# Editing a minibinder against a HicB-like antitoxin

The starting design, a 92-residue minibinder, laid its second strand alongside a strand of the target, a HicB-like antitoxin domain-containing protein from Oscillospiraceae.

Target: MKLVYPVIFTEDPAGGYMAYVPDLEINTQGEDLAEAIAMARDAMGLVGIDMEDDGKPFPAPSQHVDCPTGGIVSLVDVDLVAYRSS

Starting design: GALSPPHARRKVRVPEPVAHEVFRELIRLARAGELGNVAPRGLTREPDGEVFLWILAERLEGESREAEEEKLEALAKRIERIIERYERERRR

In silico complex, binder last:
């Protein structure tokens, strides 16, 4: 199972980046943008395998997300099969 | 074994007003090397407003699933103490 969702990245006033996955209601963070992307992918994987194990359906990816001024929106993917093996 | 179980994982309920601060503290502890192979991954919000903090034990060679679960339980108890501290400070 492969997941793809839009993720909103915003600068944290305390430093680094916040990452928000609106379709799954996930919040995480990284020290820089690259780490925030990796943390978002890891969080999507972790929450995703838990949803899979519970038999919960995955929401369709949002086509439009509201991005704060200065924020970045990007699609992030995770392969749940690979995630379970890592 | 040939078919290892998936990552040991746990979610811990955290009161919304302190969730960001609790998560940030756990990230700081992880970066300082204080959590070993257990790490915070993120917060989720349920439709009813409940917030959960997700923690993961990364698989280490030679470590049993039981040992991983004990580490998760220990971190969950530590998180409860951190929550209590931040909640106390908010009331002041």
């Amino acid at each position: 199972m492969k997941l793809v969702y839009p993720v909103i990245f915003t600068e944290d006033p305390a430093g680094g980046y916040m990452a928000y996955v609106p379709d799954l209601e996930i919040n995480t963070q990284g020290e820089d943008l690259a780490e925030a992307i990796a943390m978002a992918r890891d969080a999507m994987g972790l929450v995703g395998i838990d949803m899979e194990d519970d038999g919960k359906p995955f929401p369709a990816p949002s086509q439009h997300v509201d991005c704060p001024t200065g924020g970045i929106v990007s699609l992030v993917d995770v392969d749940l099969v690979a995630y379970r093996s890592s | 074994g040939a078919l290892s179980p998936p990552h040991a994982r746990r979610k811990v309920r955290v009161p919304e007003p302190v969730a960001h601060e609790v998560f940030r503290e756990l990230i700081r502890l992880a970066r300082a090397g204080e959590l070993g192979n257990v790490a915070p991954r993120g917060l989720t919000r349920e439709p009813d407003g409940e917030v959960f903090l997700w923690i993961l034990a990364e698989r280490l060679e030679g470590e049993s699933r039981e040992a991983e679960e004990e580490k998760l339980e220990a971190l969950a108890k530590r998180i409860e103490r951190i929550i209590e501290r931040y909640e106390r400070e908010r009331r002041r």

The binder's sheet covered the target helix bearing Asp42, Leu46 and Asp50, while its first helix lay over the target's Thr28 and Gln29. Structures were computed, as was every verdict on whether an edit strengthened, weakened or maintained binding; nothing was measured.

## Round 1: leucine in place of Arg41

The binder's Arg41, on the second strand, formed a salt bridge with target Asp42, touched Leu46 and hydrogen-bonded through its backbone to Thr28. Leucine underperformed badly in silico. It kept the backbone bond and touched target Asp42, Ala43 and Leu46, but packing apparently could not replace the charge.

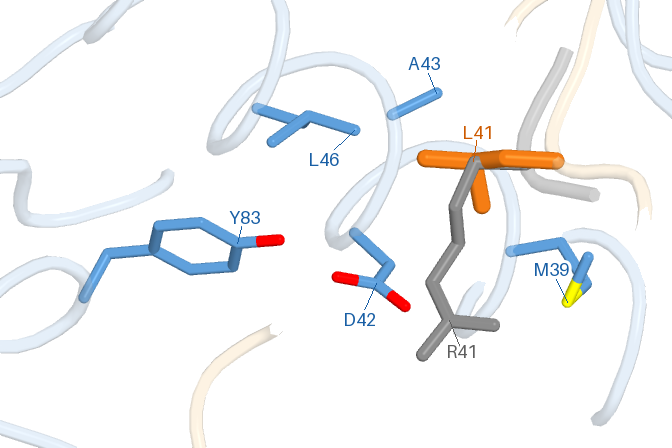
Leucine (orange) in place of Arg41 (gray), with target residues including Asp42 and Leu46 in blue. The close-ups each come from a single predicted structure, whose polar contacts are dashed; a bond that most other predictions lack is treated as absent in the text.

## Round 2: tyrosine in place of Gly42

Next door, the binder's Gly42 only grazed target Asn27 and Thr28. This edit underperformed in silico. Tyrosine reached target Thr28, Met39, Ala43 and Leu46 and hydrogen-bonded to Asp42, but the binder shifted and its Arg9 lost the salt bridge to target Asp53. The ring probably needed too much room.

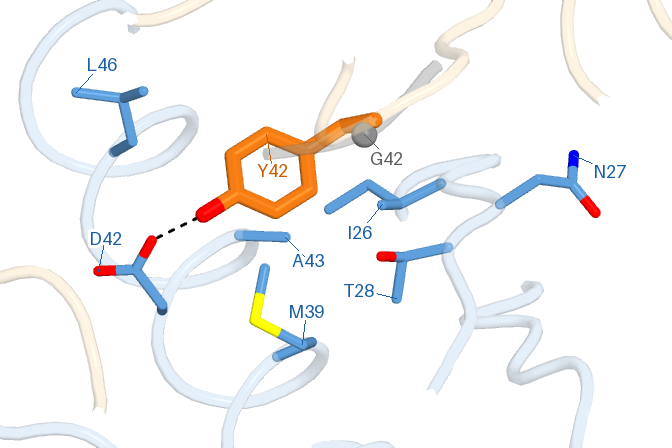
Tyrosine in place of Gly42, near target Thr28, Met39 and Asp42.

## Round 3: glutamine in place of Arg9

On the binder's first strand, Arg9 lay against target Leu46 and Ile49 and formed salt bridges with Asp50 and Asp53. The variant underperformed by a wide margin in silico. Glutamine retained only Leu46, and nothing in this design seemed to compensate for the lost charge pairing.

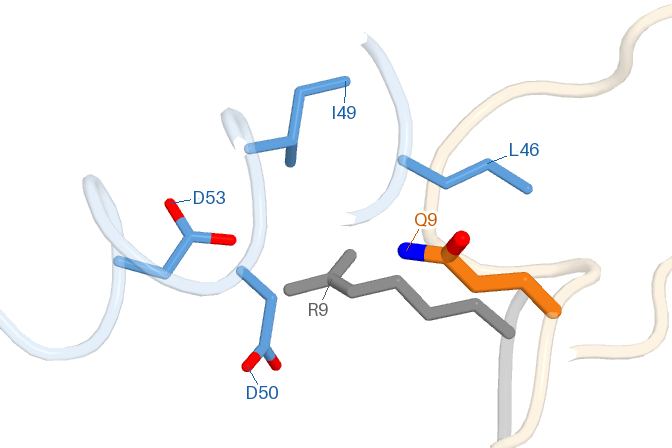
Glutamine in place of Arg9, near target Leu46, Asp50 and Asp53.

## Round 4: tryptophan in place of Arg41

The binder again gave up the arginine paired with target Asp42. Tryptophan underperformed severely in silico, and no reliable binding arrangement emerged. Losing the charge was a likely cause, perhaps compounded by bulk.

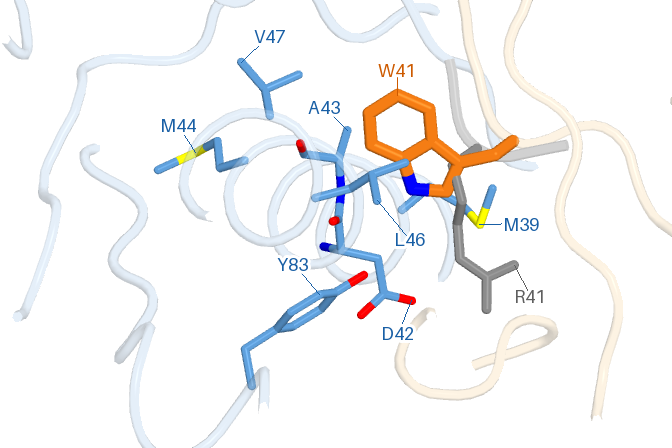
Tryptophan in place of Arg41, near target Met39, Asp42 and Leu46.

## Round 5: asparagine in place of His20

His20, in the binder's first helix, rested on target Met18. Asparagine outperformed it in silico, and the variant became the best design so far. The new side chain made no lasting contact with the target, so the contacts leave the gain unexplained.

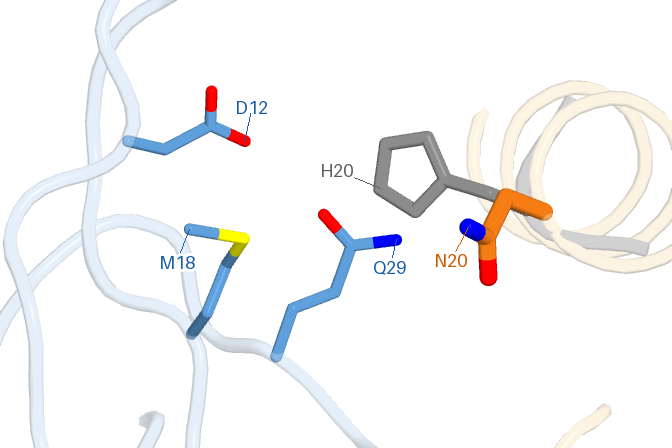
Asparagine in place of His20, near target Asp12, Met18 and Gln29.

## Round 6: histidine in place of Trp54

From the binder's third strand, Trp54 covered target Leu46, Val47 and Asp50. In silico, histidine underperformed heavily. It scarcely reached those residues, suggesting that this largely nonpolar patch needs more cover than a small, polar ring provides.

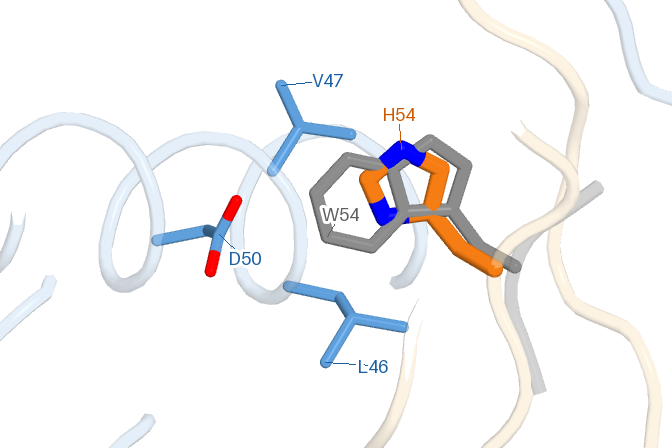
Histidine in place of Trp54, near target Leu46, Val47 and Asp50.

## Round 7: tyrosine in place of Pro40

The binder's Pro40, on the second strand, just brushed target Met39. Tyrosine underperformed in silico. It settled against Met39, and binder Lys11 took over target Asp50 from Arg9, but binder Arg31 lost its salt bridge to target Glu35. The rearrangement may have cost more than the packing gained.

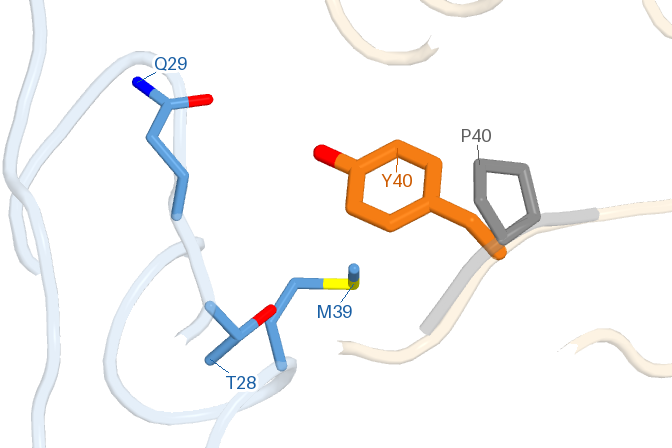
Tyrosine in place of Pro40, near target Thr28, Gln29 and Met39.

## Round 8: glutamine in place of Arg45

The binder's Arg45 joined in the strand pairing, bonding backbone to backbone with target Glu25. Glutamine performed about equally in silico and was not kept. The bond survived, presumably because it does not involve the side chain.

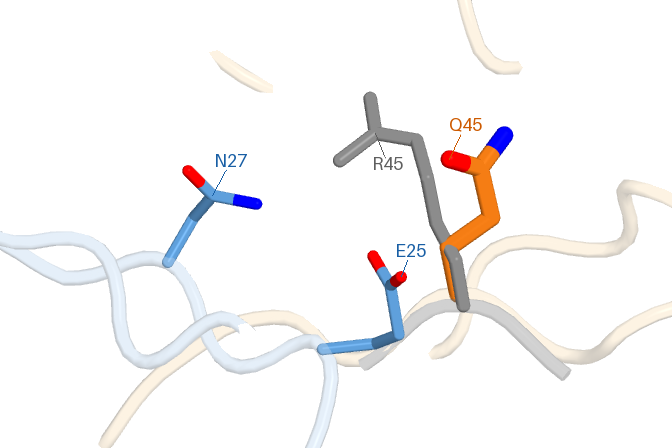
Glutamine in place of Arg45, near target Glu25 and Asn27.

## Round 9: asparagine in place of Arg41

In the best design so far, Arg41 touched target Met39 as well as Asp42, Leu46 and Thr28. The edit underperformed sharply in silico, leaving the binder's placement uncertain. A short, neutral polar group evidently could not stand in for a long, charged one.

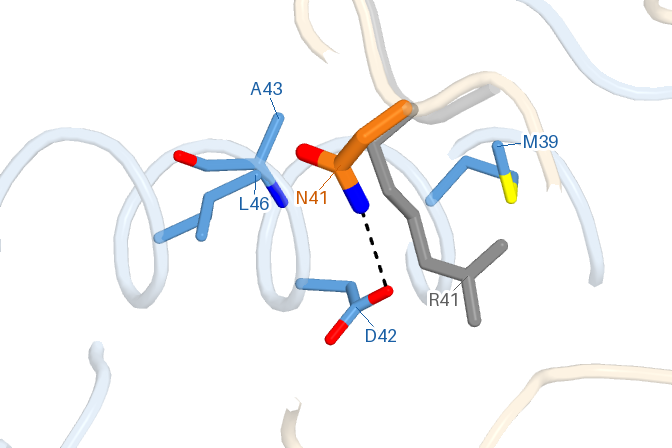
Asparagine in place of Arg41, near target Met39, Asp42 and Leu46.

## Round 10: arginine in place of His7

His7, in the binder's N-terminal loop, touched and hydrogen-bonded to target Tyr83 and Ser86. This variant outperformed the best design so far in silico and replaced it, carrying Asn20 along. Arginine held Ser86 but let go of Tyr83. Its charge may suit this acidic target, though no new contact accounts for the improvement.

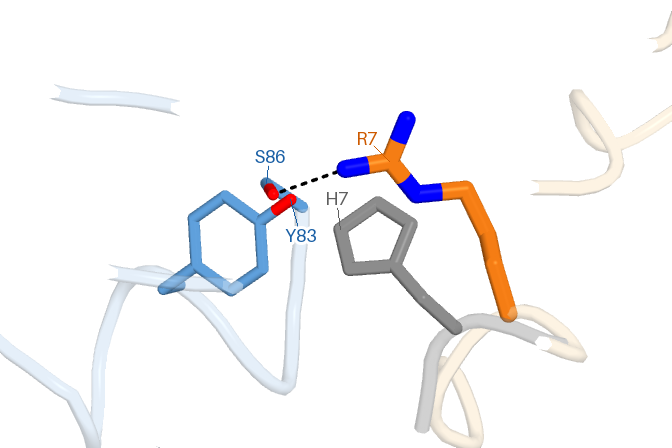
Arginine in place of His7, near target Tyr83 and Ser86.

## Round 11: leucine in place of Ala2

Near the binder's N-terminus, Ala2 skimmed target Ser85. The edit made no real difference in silico and was dropped. Leucine found no stable partner, probably because this end lies at the fringe of the interface.

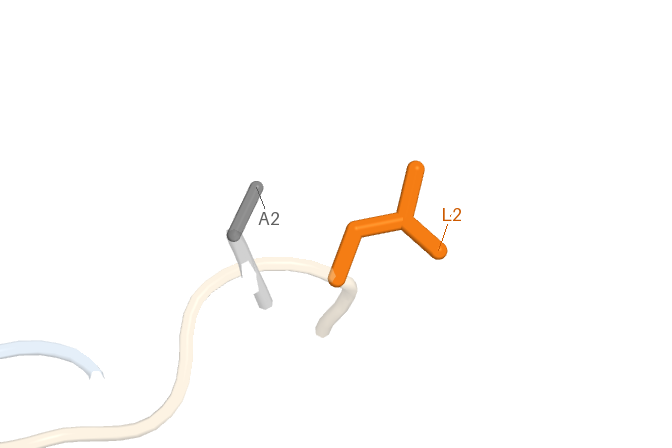
Leucine in place of Ala2, with the old binder overlaid on the new pose and no target residue close enough to show.

## Round 12: asparagine in place of Gly1

The binder's Gly1 had similarly faint contact with target Ser85. Performance in silico stayed level, and glycine remained. Asparagine did not engage the target consistently, again suggesting a peripheral position.

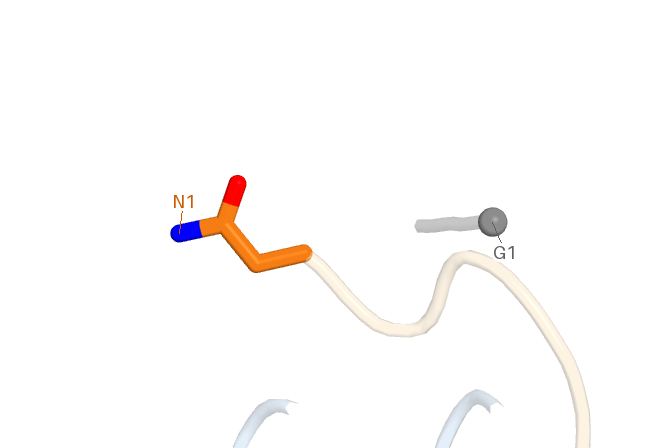
Asparagine in place of Gly1, with the old binder overlaid on the new pose and no target residue within range.

## Round 13: glutamine in place of Arg9

This edit returned in a binder now carrying Asn20 and Arg7, where Arg9 still paired with target Asp50 and Asp53. The variant roughly matched the best design so far in silico and was not adopted. Glutamine touched target Leu46 and Ile49 and hydrogen-bonded to the Leu46 backbone, while binder Lys11 formed a salt bridge with Asp50. That substitute pairing, absent in round 3, may explain why the same edit cost so much less here.

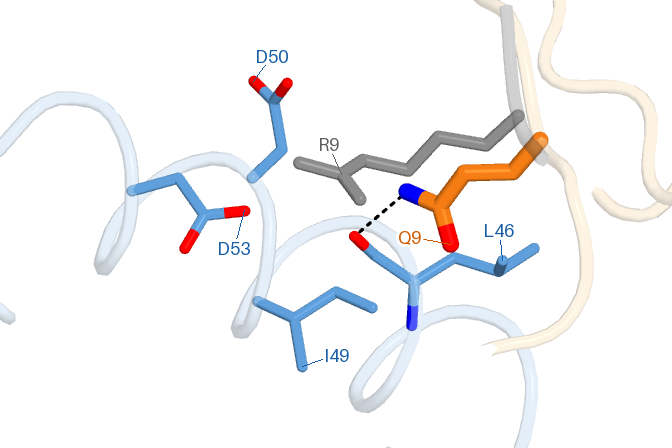
Glutamine in place of Arg9, beside target Leu46, Ile49, Asp50 and Asp53.

## Round 14: phenylalanine in place of Arg41

The binder's Arg41 still linked target Thr28, Asp42 and Leu46. Phenylalanine greatly underperformed in silico and gave no dependable docking. Like the other replacements here, it lacked a positive charge for Asp42, the likeliest common cause.

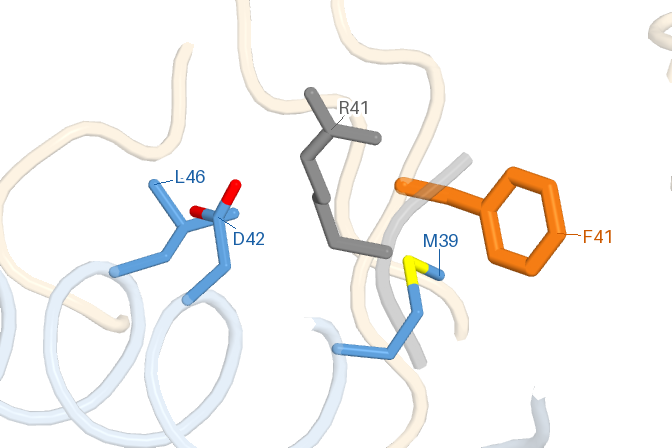
Phenylalanine in place of Arg41, overlaid on the earlier pose near target Met39, Asp42 and Leu46.

## Round 15: leucine in place of Phe23

Phe23, in the binder's first helix, leaned on target Thr28 and Gln29. Leucine performed comparably in silico and was not retained. It covered the same residues, so an aromatic ring appeared unnecessary.

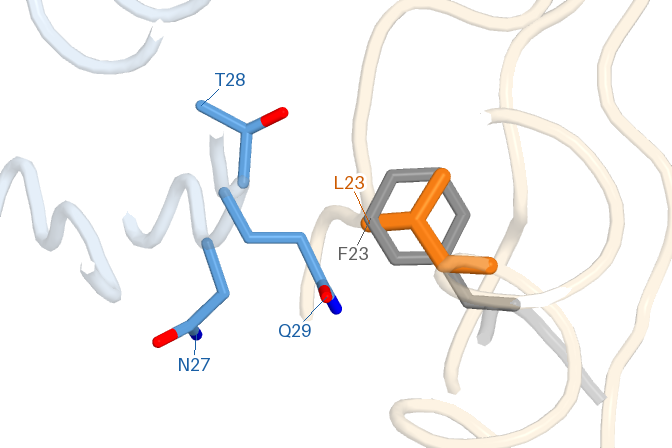
Leucine in place of Phe23, near target Asn27, Thr28 and Gln29.

## Round 16: tyrosine in place of Arg59

From a binder loop, Arg59 hydrogen-bonded to the backbone of target Ser86. In silico, the variant underperformed drastically. Tyrosine held no persistent contact, suggesting that arginine's reach and charge suited the end of the target chain.

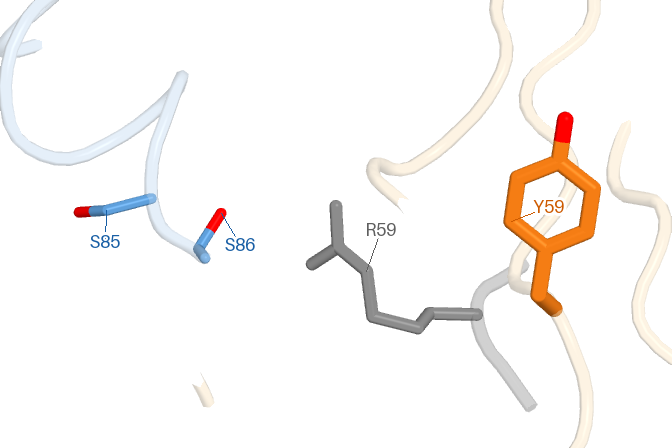
Tyrosine in place of Arg59, near target Ser85 and Ser86.

## Round 17: asparagine in place of Leu43

The binder's Leu43 paired through its backbone with target Asn27. The result in silico was essentially a tie, and leucine stayed. Asparagine preserved the bond, so the backbone probably mattered more than the side chain.

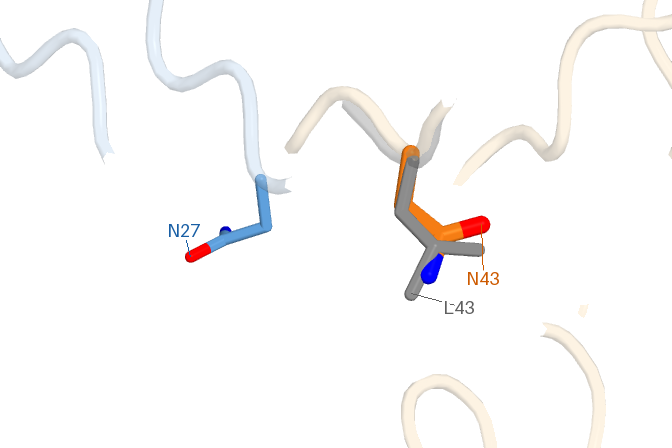
Asparagine in place of Leu43, beside target Asn27.

## Asparagine in place of His20 with arginine in place of His7

The best design overall carried these two edits. It far outperformed the start in silico, with a confidently predicted interface.

Final design: GALSPPRARRKVRVPEPVANEVFRELIRLARAGELGNVAPRGLTREPDGEVFLWILAERLEGESREAEEEKLEALAKRIERIIERYERERRR

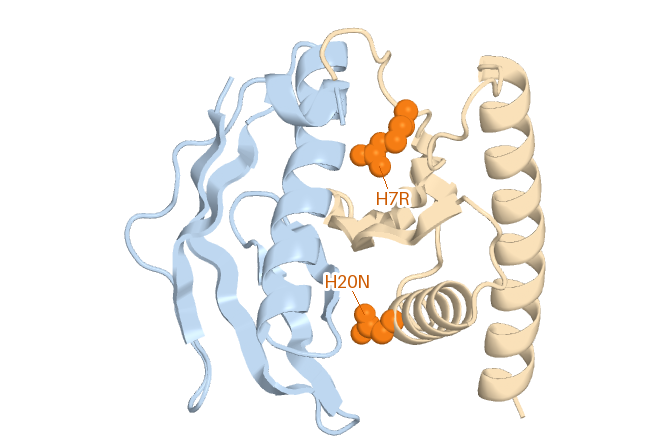
The final complex, with the target pale blue, the binder pale orange and the edited side chains as orange spheres.

## What this target wants from a binder

The predictions favor a strand paired with the target's Glu25 to Thr28, flanked by positive charges and nonpolar cover. The binder's clearest needs were arginine at 41 for target Asp42, a large ring like Trp54 over target Leu46 and Val47, and arginine at 59 near target Ser86. Target Asp50 seemed to want a positive partner, supplied by binder Arg9 or, in one tolerated variant, Lys11.

Arginine at binder position 7 and asparagine at 20 were preferred to histidine, for unclear reasons. Positions 1, 2, 23, 43 and 45 tolerated the alternatives tried. The predictions argue against neutral side chains at 41, a small polar ring at 54, and tyrosine at 40, 42 or 59. At 40 and 42, extra local contact came with lost salt bridges elsewhere.